# Side-chain swaps in a minibinder against Q5JF28

An arginine near the N-terminus stood out at this site on the target, the protein with UniProt accession Q5JF28. Its side chain offered a positive charge, hydrogen-bond donors and a long stem to pack against, next to a largely nonpolar patch.

Target sequence: MERERLIKTVEAILRGAGYRVARLDLKGSCFDLVASRLFLLLFIKATVNIDTITEEQAEDLKRLAKFFKASPLIVGLRSKSGELEEGVVYERFGIYALRPETLYDALLNNELPAVFAERGGLYVRINGELLRELREKHGYSVNELAQLLGVSRKSLLNYERGEQAVSLDVAIQLEEIFDEALAEPIDILRAKVEADLNVKPETPLEREVFERLKKLGLGLVKVKKAPFNAISTEDDIRLLTGIDERKTRSTIKRAEMVAEVGRIVNSGGVFILEKTKAEVVSEVPLIPKESLEEVKDADELIELIDKLKKEIKEKLFS

Starting minibinder, 92 residues: SPEEIEELERKANELHEEIMKLLEEAHRLGNPELIEKVAKLIFRAMFLYFKVEYLATEKGDPEKLEELLREAEKLIEEARKRLEEIKKRLEK

Predicted structure:
């Protein structure tokens, strides 16, 4: 109940800010929402306690974000240490985590957060060059300002060089002394993450399908915690690619989710099954793995996919 | 009380569903400003609700909990009234 309300609130914030949104209902997924607006793309994991995200989920969230040039976010209410603070950015596995109020302020009030949590408390990155200019303009030596702030001379030099964040208390003191905005906002909407995009197939069927797709000239980005198994890609081609032994209720639900995600990330979808008749679910073809042997390259695979979608659509209208 | 929290959640969810419908209509008509004020009221109520749930689970101050519940109910009622005003304007 609390998690469902959180997801609905985040979805409402995104839609209220003009984002197109796809919401997933998949247990254990690395994301719950994907949203786009203009040049911005967000993958969001919504979880009440941000410490419940697993490393596998976080790594896949980063893989998707890196591939699609999107910003990954965790939106939550608490950590194992207690309630999250509004306006504070937390970090888990290299992913920003924050309250829905903080997301609301960023998207609907154009107020990006500037405070982040680290061991030892709350911190702010400041414009070090501007700090130095203000210090000199006001006639302070490094020692004089450091003493006024209660920090070491070395710390103050690091602040001016941009090598160290200041405590929240020091940030407040600096803005009171100089009456200038020194805090550098955290761009949660354009976060860049590092991820290892080379993940091995999980099953013999996946390995076989991946090898066939590679022979067609497609690159593959494997994920474990999404409604699809991989992203198949070459040049302008992007396919959210699912793999199952046969069509099940789970397969159908995942295909529906793939269709919705694909609209947001401007990608096609396909499911490759060991045993099936060719069909289409929500504009996502389900094809037998043997169909990959009937095409010569990625372009022919796309043509097969488009042909199947057209043929199935015509049968439904006949 | 737990029953008051459940009722507040139900009201907020109902308003959330209504605002999502109005957001879709506003985009079709090109007038998102008509619902922005109501949406902000719903968000403030939902944010207060999250704090109510935290205080209820962490043995928070009962007077503070009851104060937050009353504030959230007030915001939801205001949002519902504004929502009805918007619906009437769209029907014309």
């Amino acid at each position: 109940m609390e998690r469902e309300r959180l997801i609905k609130t985040v979805e409402a914030i995104l839609r209220g800010a003009g984002y197109r949104v796809a919401r997933l209902d998949l247990k254990g997924s690395c994301f719950d929402l994907v949203a786009s607006r203009l040049f911005l793309l967000l993958f969001i994991k919504a979880t009440v306690n941000i410490d419940t995200i697993t490393e596998e989920q976080a790594e896949d969230l980063k893989r998707l974000a890196k591939f699609f040039k999107a910003s990954p976010l965790i939106v939550g209410l608490r950590s194992k240490s207690g309630e999250l603070e509004e306006g504070v950015v937390y970090e888990r596995f290299g992913i920003y985590a924050l309250r829905p109020e903080t997301l609301y302020d960023a998207l609907l009030n154009n107020e990006l957060p500037a405070v982040f949590a680290e061991r030892g408390g709350l911190y702010v990155r400041i414009n070090g060059e501007l700090l130095r200019e203000l210090r000199e303009k006001h006639g302070y030596s490094v020692n004089e300002l450091a003493q006024l702030l209660g920090v070491s001379r070395k710390s103050l030099l690091n602040y001016e060089r941009g090598e160290q964040a200041v405590s929240l208390d020091v940030a407040i003191q600096l803005e009171e002394i100089f009456d200038e905005a020194l805090a550098e906002p955290i761009d949660i909407l354009r976060a860049k993450v590092e991820a290892d995009l080379n993940v091995k197939p999980e099953t013999p069927l996946e390995r076989e399908v991946f090898e066939r797709l590679k022979k067609l000239g497609l690159g593959l980005v494997k994920v474990k915690k999404a409604p699809f198994n991989a992203i198949s890609t070459e040049d302008d081609i992007r396919l959210l690619t699912g793999i199952d032994e046969r069509k099940t209720r789970s397969t159908i639900k995942r295909a529906e989710m793939v269709a919705e995600v694909g609209r947001i990330v401007n990608s096609g979808g396909v499911f490759i099954l060991e045993k099936t008749k060719a069909e289409v679910v929500s504009e996502v073809p389900l094809i037998p793995k043997e169909s990959l042997e009937e095409v010569k390259d990625a372009d022919e695979l796309i043509e097969l996919i488009d042909k199947l979608k057209k043929e199935i659509k015509e049968k439904l209208f006949s | 009380s737990p029953e008051e929290i459940e009722e507040l959640e139900r009201k907020a969810n109902e308003l959330h569903e209504e605002i999502m419908k109005l957001l879709e209509e506003a985009h079709r008509l090109g007038n998102p400003e008509l619902i922005e004020k109501v949406a902000k009221l719903i968000f403030r109520a939902m944010f207060l609700y999250f704090k109510v749930e935290y205080l209820a689970t962490e043995k928070g101050d009962p007077e503070k909990l009851e104060e937050l519940l009353r504030e959230a109910e007030k915001l939801i009622e205001e949002a519902r009234k504004r929502l009805e005003e918007i619906k009437k304007r769209l029907e014309k």

That arginine, target R5, was approached by both helix 1 and helix 2 of the starting binder. Each step below changed the template, meaning the best design so far, and was compared with it. All structures and binding outcomes here were predicted by computation, and none came from an assay.

## 1. T57E

T57E, in helix 2, was predicted to be a neutral change. The threonine had no lasting contact with the target, whereas the glutamate formed a salt bridge with target R78 and also came near the negative charge of target E2. Attraction and repulsion may have cancelled. The template kept T57.

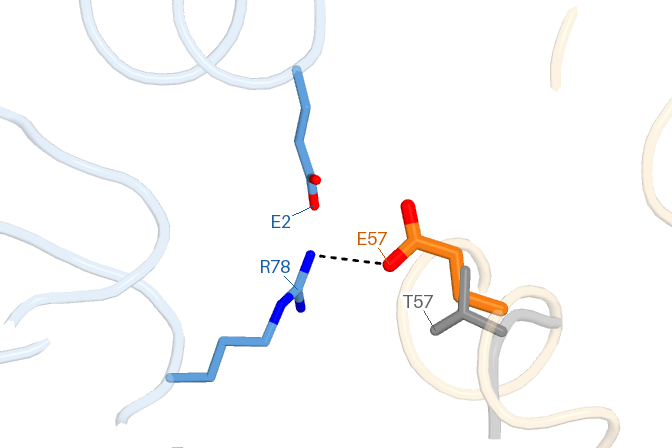
T57E with target E2 and R78, showing the old side chain in gray, the new one in orange and target residues in blue. Only one of the repeated predictions is pictured each time, with dashes for its possible hydrogen bonds; a bond that most other predictions lack is treated as absent in the text.

## 2. T57A

T57A rendered the binder neither more nor less potent in the prediction. Like threonine, alanine made no consistent contact with the target. Elsewhere, binder L23 settled against target A12 and binder E53 against target E2, as they had in step 1, again without evident benefit. The swap was set aside.

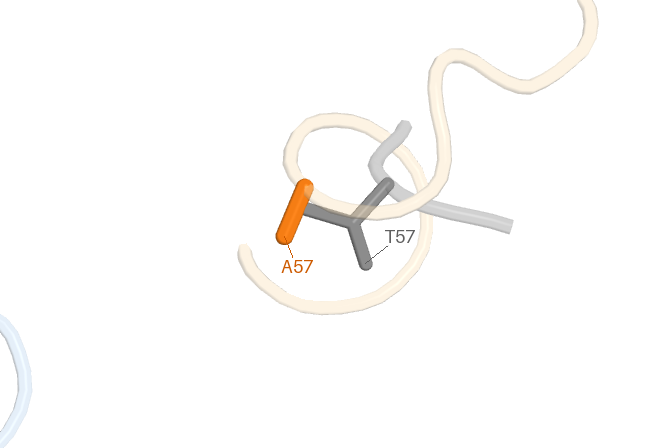
T57A, with no target residue near enough to be drawn.

## 3. K40V

The binder carrying K40V matched the template in predicted binding. The helix 2 lysine had rested against target Y104, which the shorter valine only grazed, and binder E53 again met target E2. The lysine's contact with the ring therefore seemed to contribute little. K40 stayed.

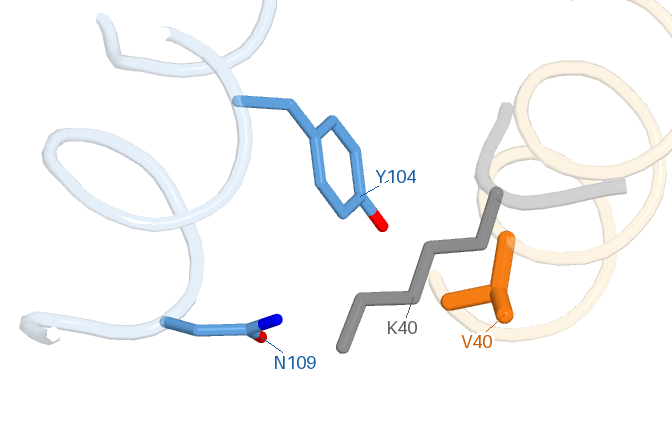
K40V beside target Y104 and N109.

## 4. T57S

T57S left the design a stronger predicted binder. Serine, a threonine without its methyl group, found no steady partner on the target either. Binder L23 and E53 gained packing against target A12 and E2, respectively, but the same had happened with both neutral swaps at this position, so the contacts did not explain the gain. S57 entered the template.

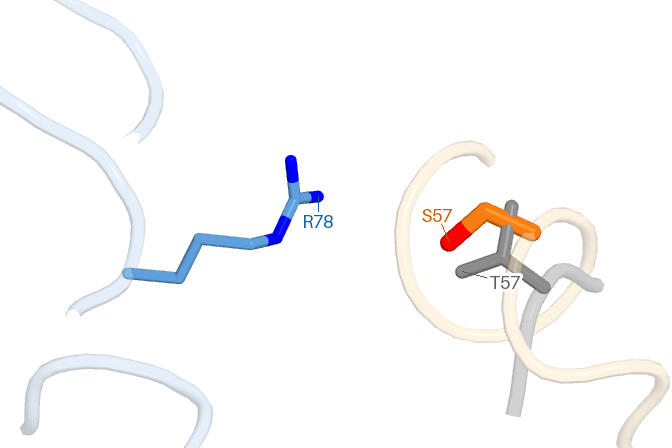
T57S with target R78.

## 5. M20A

The short version for M20A: likely no change in binding. In the template, this helix 1 methionine lay against target K8. Alanine gave up that contact, and packing was also lost between binder L23 and target A12 and between binder M46 and target T9. Methionine apparently added little here, though the template retained it.

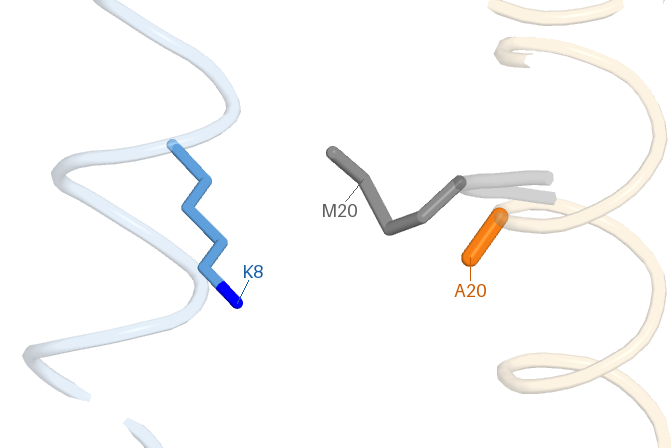
M20A next to target K8.

## 6. F50Q

With F50Q, binding was predicted to be severely compromised. The phenylalanine projected from helix 2 into a cluster of target R5, L6, T9 and L77. The glutamine variant could not be placed on the target with confidence, so its contacts were unknown. A polar amide was probably a poor substitute for a broad hydrophobic ring among those leucines. F50 was kept.

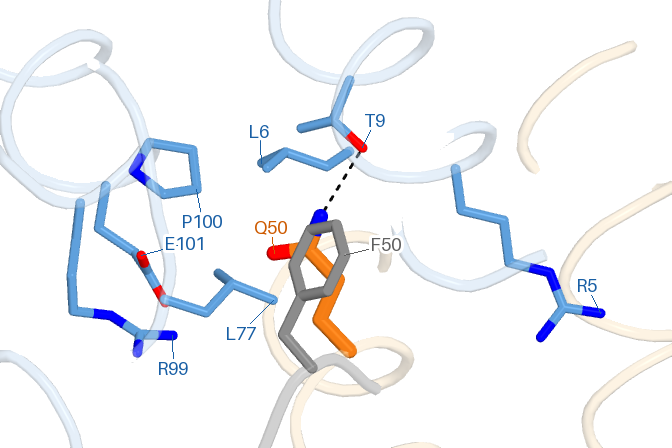
F50Q among target R5, L6, T9, L77, R99, P100 and E101.

## 7. F47L

F47L was predicted to give a far worse binder. One helical turn from binder F50, F47 had covered target I13, P100, E101 and Y104, and with leucine no reliable binding arrangement emerged. Because leucine is also hydrophobic, the result suggested that this patch needed the size or flat shape of the ring as well. The swap was dropped.

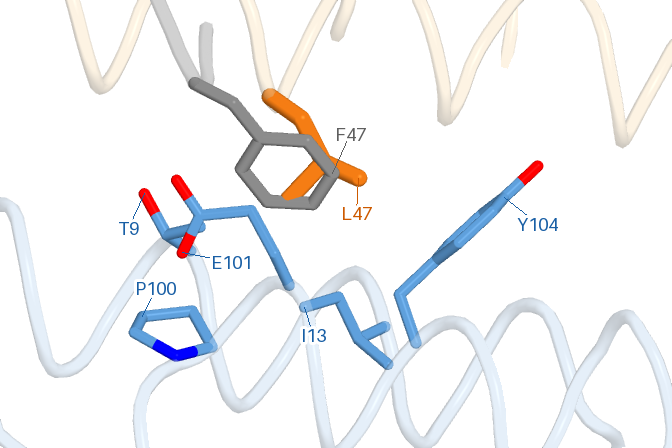
F47L among target T9, I13, P100, E101 and Y104.

## 8. M20F

M20F rendered the binder more potent, as modelled. Phenylalanine preserved the methionine's packing against target K8 and extended it to target T9, although binder L23 lost touch with target A12. Given that alanine had been neutral, a rigid ring may have supplied useful coverage of the target helix that neither a small nor a flexible side chain provided. F20 joined S57 in the template.

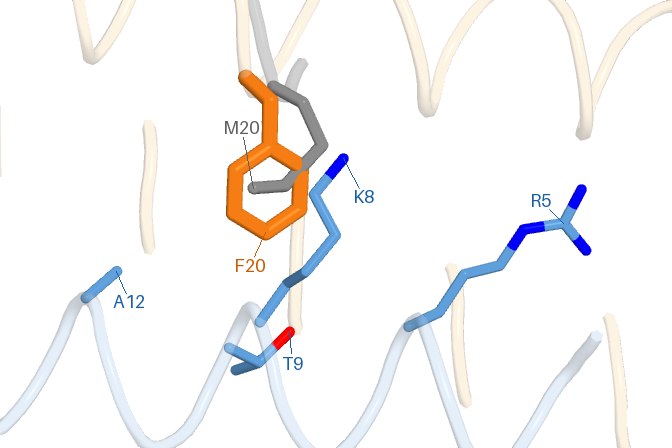
M20F facing target R5, K8, T9 and A12.

## 9. H16E

The binder carrying H16E underperformed the template in computed binding. In the template, this helix 1 histidine leaned on target R5, and glutamate kept that contact while adding a salt bridge. However, binder F20 lost target T9 and binder F50 lost target R5, even as binder L23 and F43 picked up target A12 and L108, respectively. The new ion pair may not have repaid the disturbed packing or the cost of partly burying a charge. The template was unchanged.

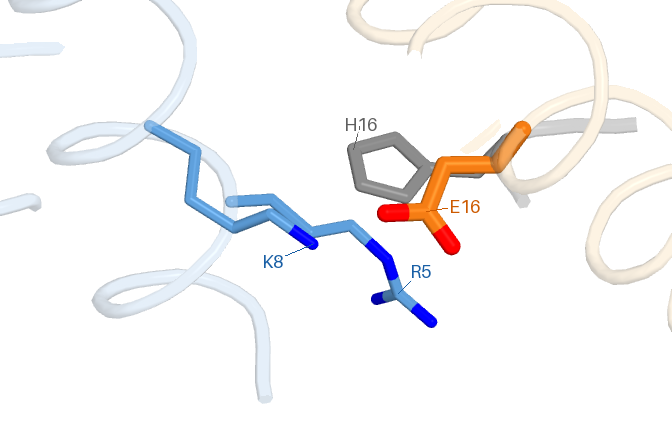
H16E near target R5 and K8.

## 10. H16A

H16A left the design a stronger binder in the prediction. Despite its size, alanine still touched target R5. Binder F20 exchanged its contact with target T9 for one with R5, and binder F50 reached target E2. Unlike histidine or glutamate, alanine may have left room for the arginine to lie against the neighboring rings, and its preference for helices could also have helped. A16 was carried forward.

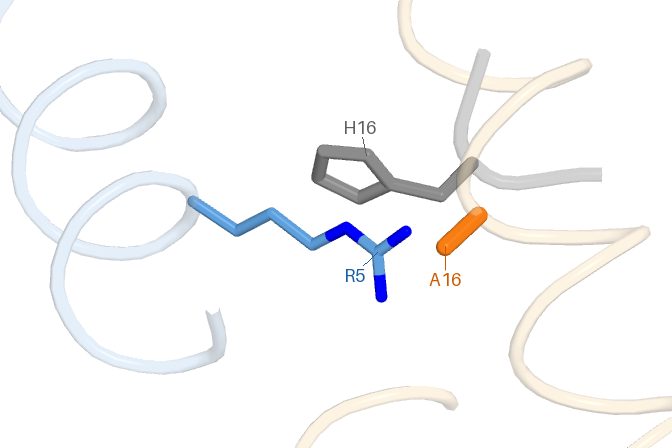
H16A beside target R5.

## 11. N13W + H27W

The short version for N13W + H27W: likely worse binding. Both swaps lay in helix 1. Binder N13 had hydrogen-bonded to target R5, and W13 replaced that bond with packing against target M1 and R5. Binder H27 had no regular partner, while W27 lay on target A12 and R15. Binder F50 also lost target E2.

The missing hydrogen bond or crowding around the arginine may have outweighed the added surface, but neither tryptophan was tried alone. Neither was kept.

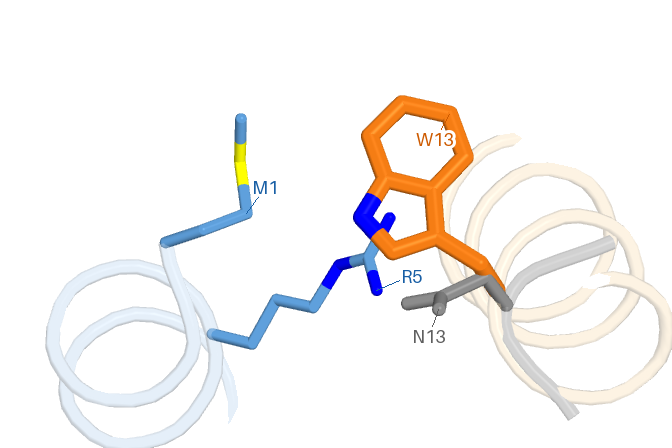
N13W with target M1 and R5.

## 12. H27E + F50L

With H27E + F50L, binding was expected to be compromised. Binder position 27 made no stable contact as either histidine or glutamate. Binder F50 had spanned target E2, R5, L6, T9 and L77, whereas leucine reached only L77 and P100. New packing of binder F20 on target T9 and binder E53 on target E2 did not rescue the design.

Loss of the ring was the likelier cause, in line with step 6, although an effect of E27 could not be excluded. Both swaps were discarded.

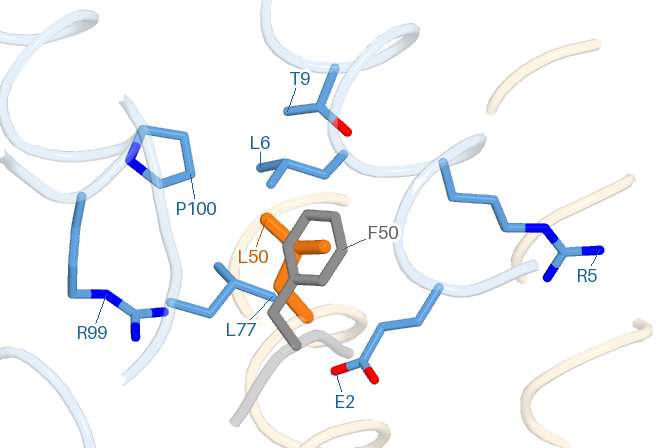
F50L among target E2, R5, L6, T9, L77, R99 and P100.

## 13. H27Y + K40R

H27Y + K40R was predicted to give a slightly better binder. Where histidine had not engaged the target, tyrosine rested on target A12 and hydrogen-bonded to its backbone. Binder R40 only brushed target Y104, as lysine had in the template. The contacts pointed toward the tyrosine, whose hydroxyl could reach the backbone beside so small a residue, but the two swaps were not separated. Both entered the template.

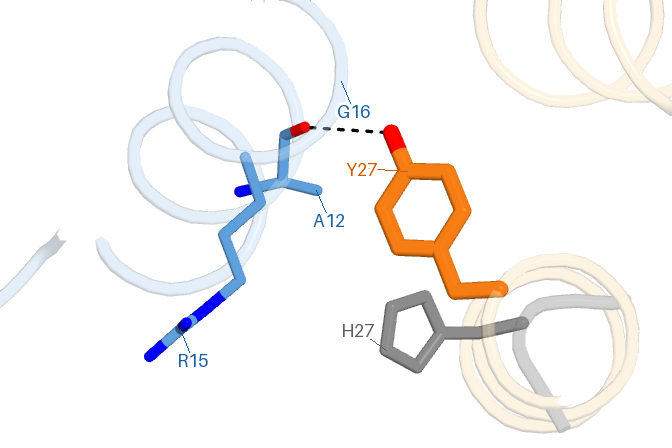
H27Y near target A12, R15 and G16.

## 14. K51N + E53H

K51N + E53H rendered the binder neither more nor less potent, as computed. On helix 2, K51 had formed salt bridges with target E86 and E101 while sitting close to the like charge of target R99. Asparagine shed these interactions and only skimmed target E83 and R99. Binder E53 had scarcely met target E2, whereas histidine packed against it and formed a hydrogen bond.

Binder Y27 also gained target G16, and binder F50 lost target E2. The gains and losses may have balanced, or each may have been small. The pair was not adopted.

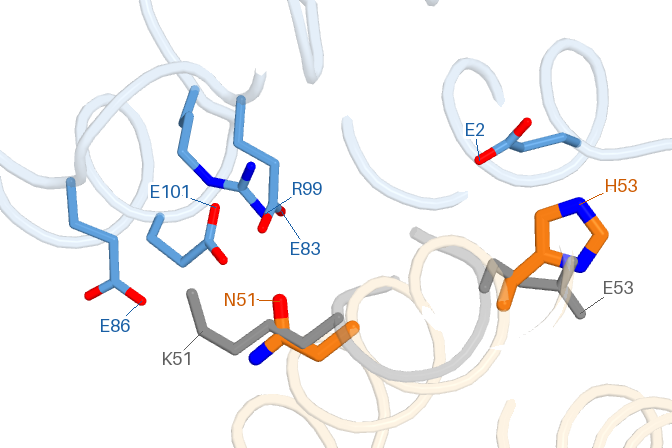
K51N + E53H with target E2, E83, E86, R99 and E101.

## The best design

The template from step 13 ranked highest, carrying H16A + M20F + H27Y + K40R + T57S. It was predicted to bind far better than the starting design, and its interface was modelled with confidence.

Final sequence: SPEEIEELERKANELAEEIFKLLEEAYRLGNPELIEKVARLIFRAMFLYFKVEYLASEKGDPEKLEELLREAEKLIEEARKRLEEIKKRLEK

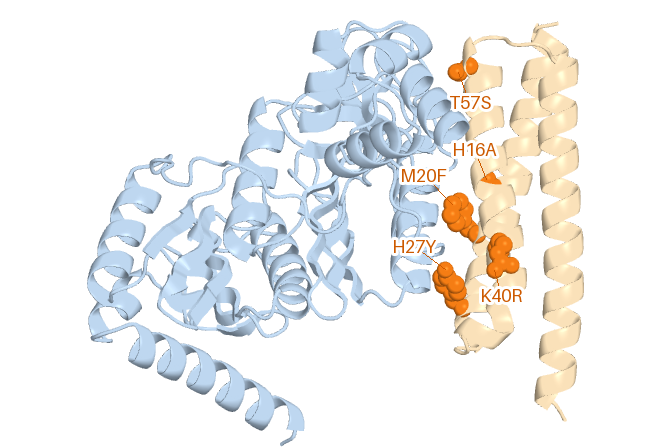
The whole final complex, with the target in pale blue, the binder in pale orange and the side chains that differ from the start as orange spheres.

## What this target wanted from a binder

Above all, the predictions favored aromatic rings on binder helix 2: F47 against target I13, P100 and Y104, and F50 against target R5, L6, T9 and L77. Every variant that replaced either ring fared worse, even with leucine. Binder F43, M46, Y49 and Y54 extended this face but were never varied.

Around target R5, the favored arrangement was a small residue at binder position 16 and a ring at 20, with binder N13, E17 and Y49 as polar partners for the arginine. Farther out, Y27 together with R40 helped slightly, and serine was preferred at 57 for no clear structural reason. Binder position 40 tolerated valine, and 51 and 53 tolerated a joint change.

The predictions argued against shrinking the central rings, placing glutamate at binder position 16, or putting tryptophans at both 13 and 27. An extra salt bridge or more contact surface was not enough by itself to improve predicted binding.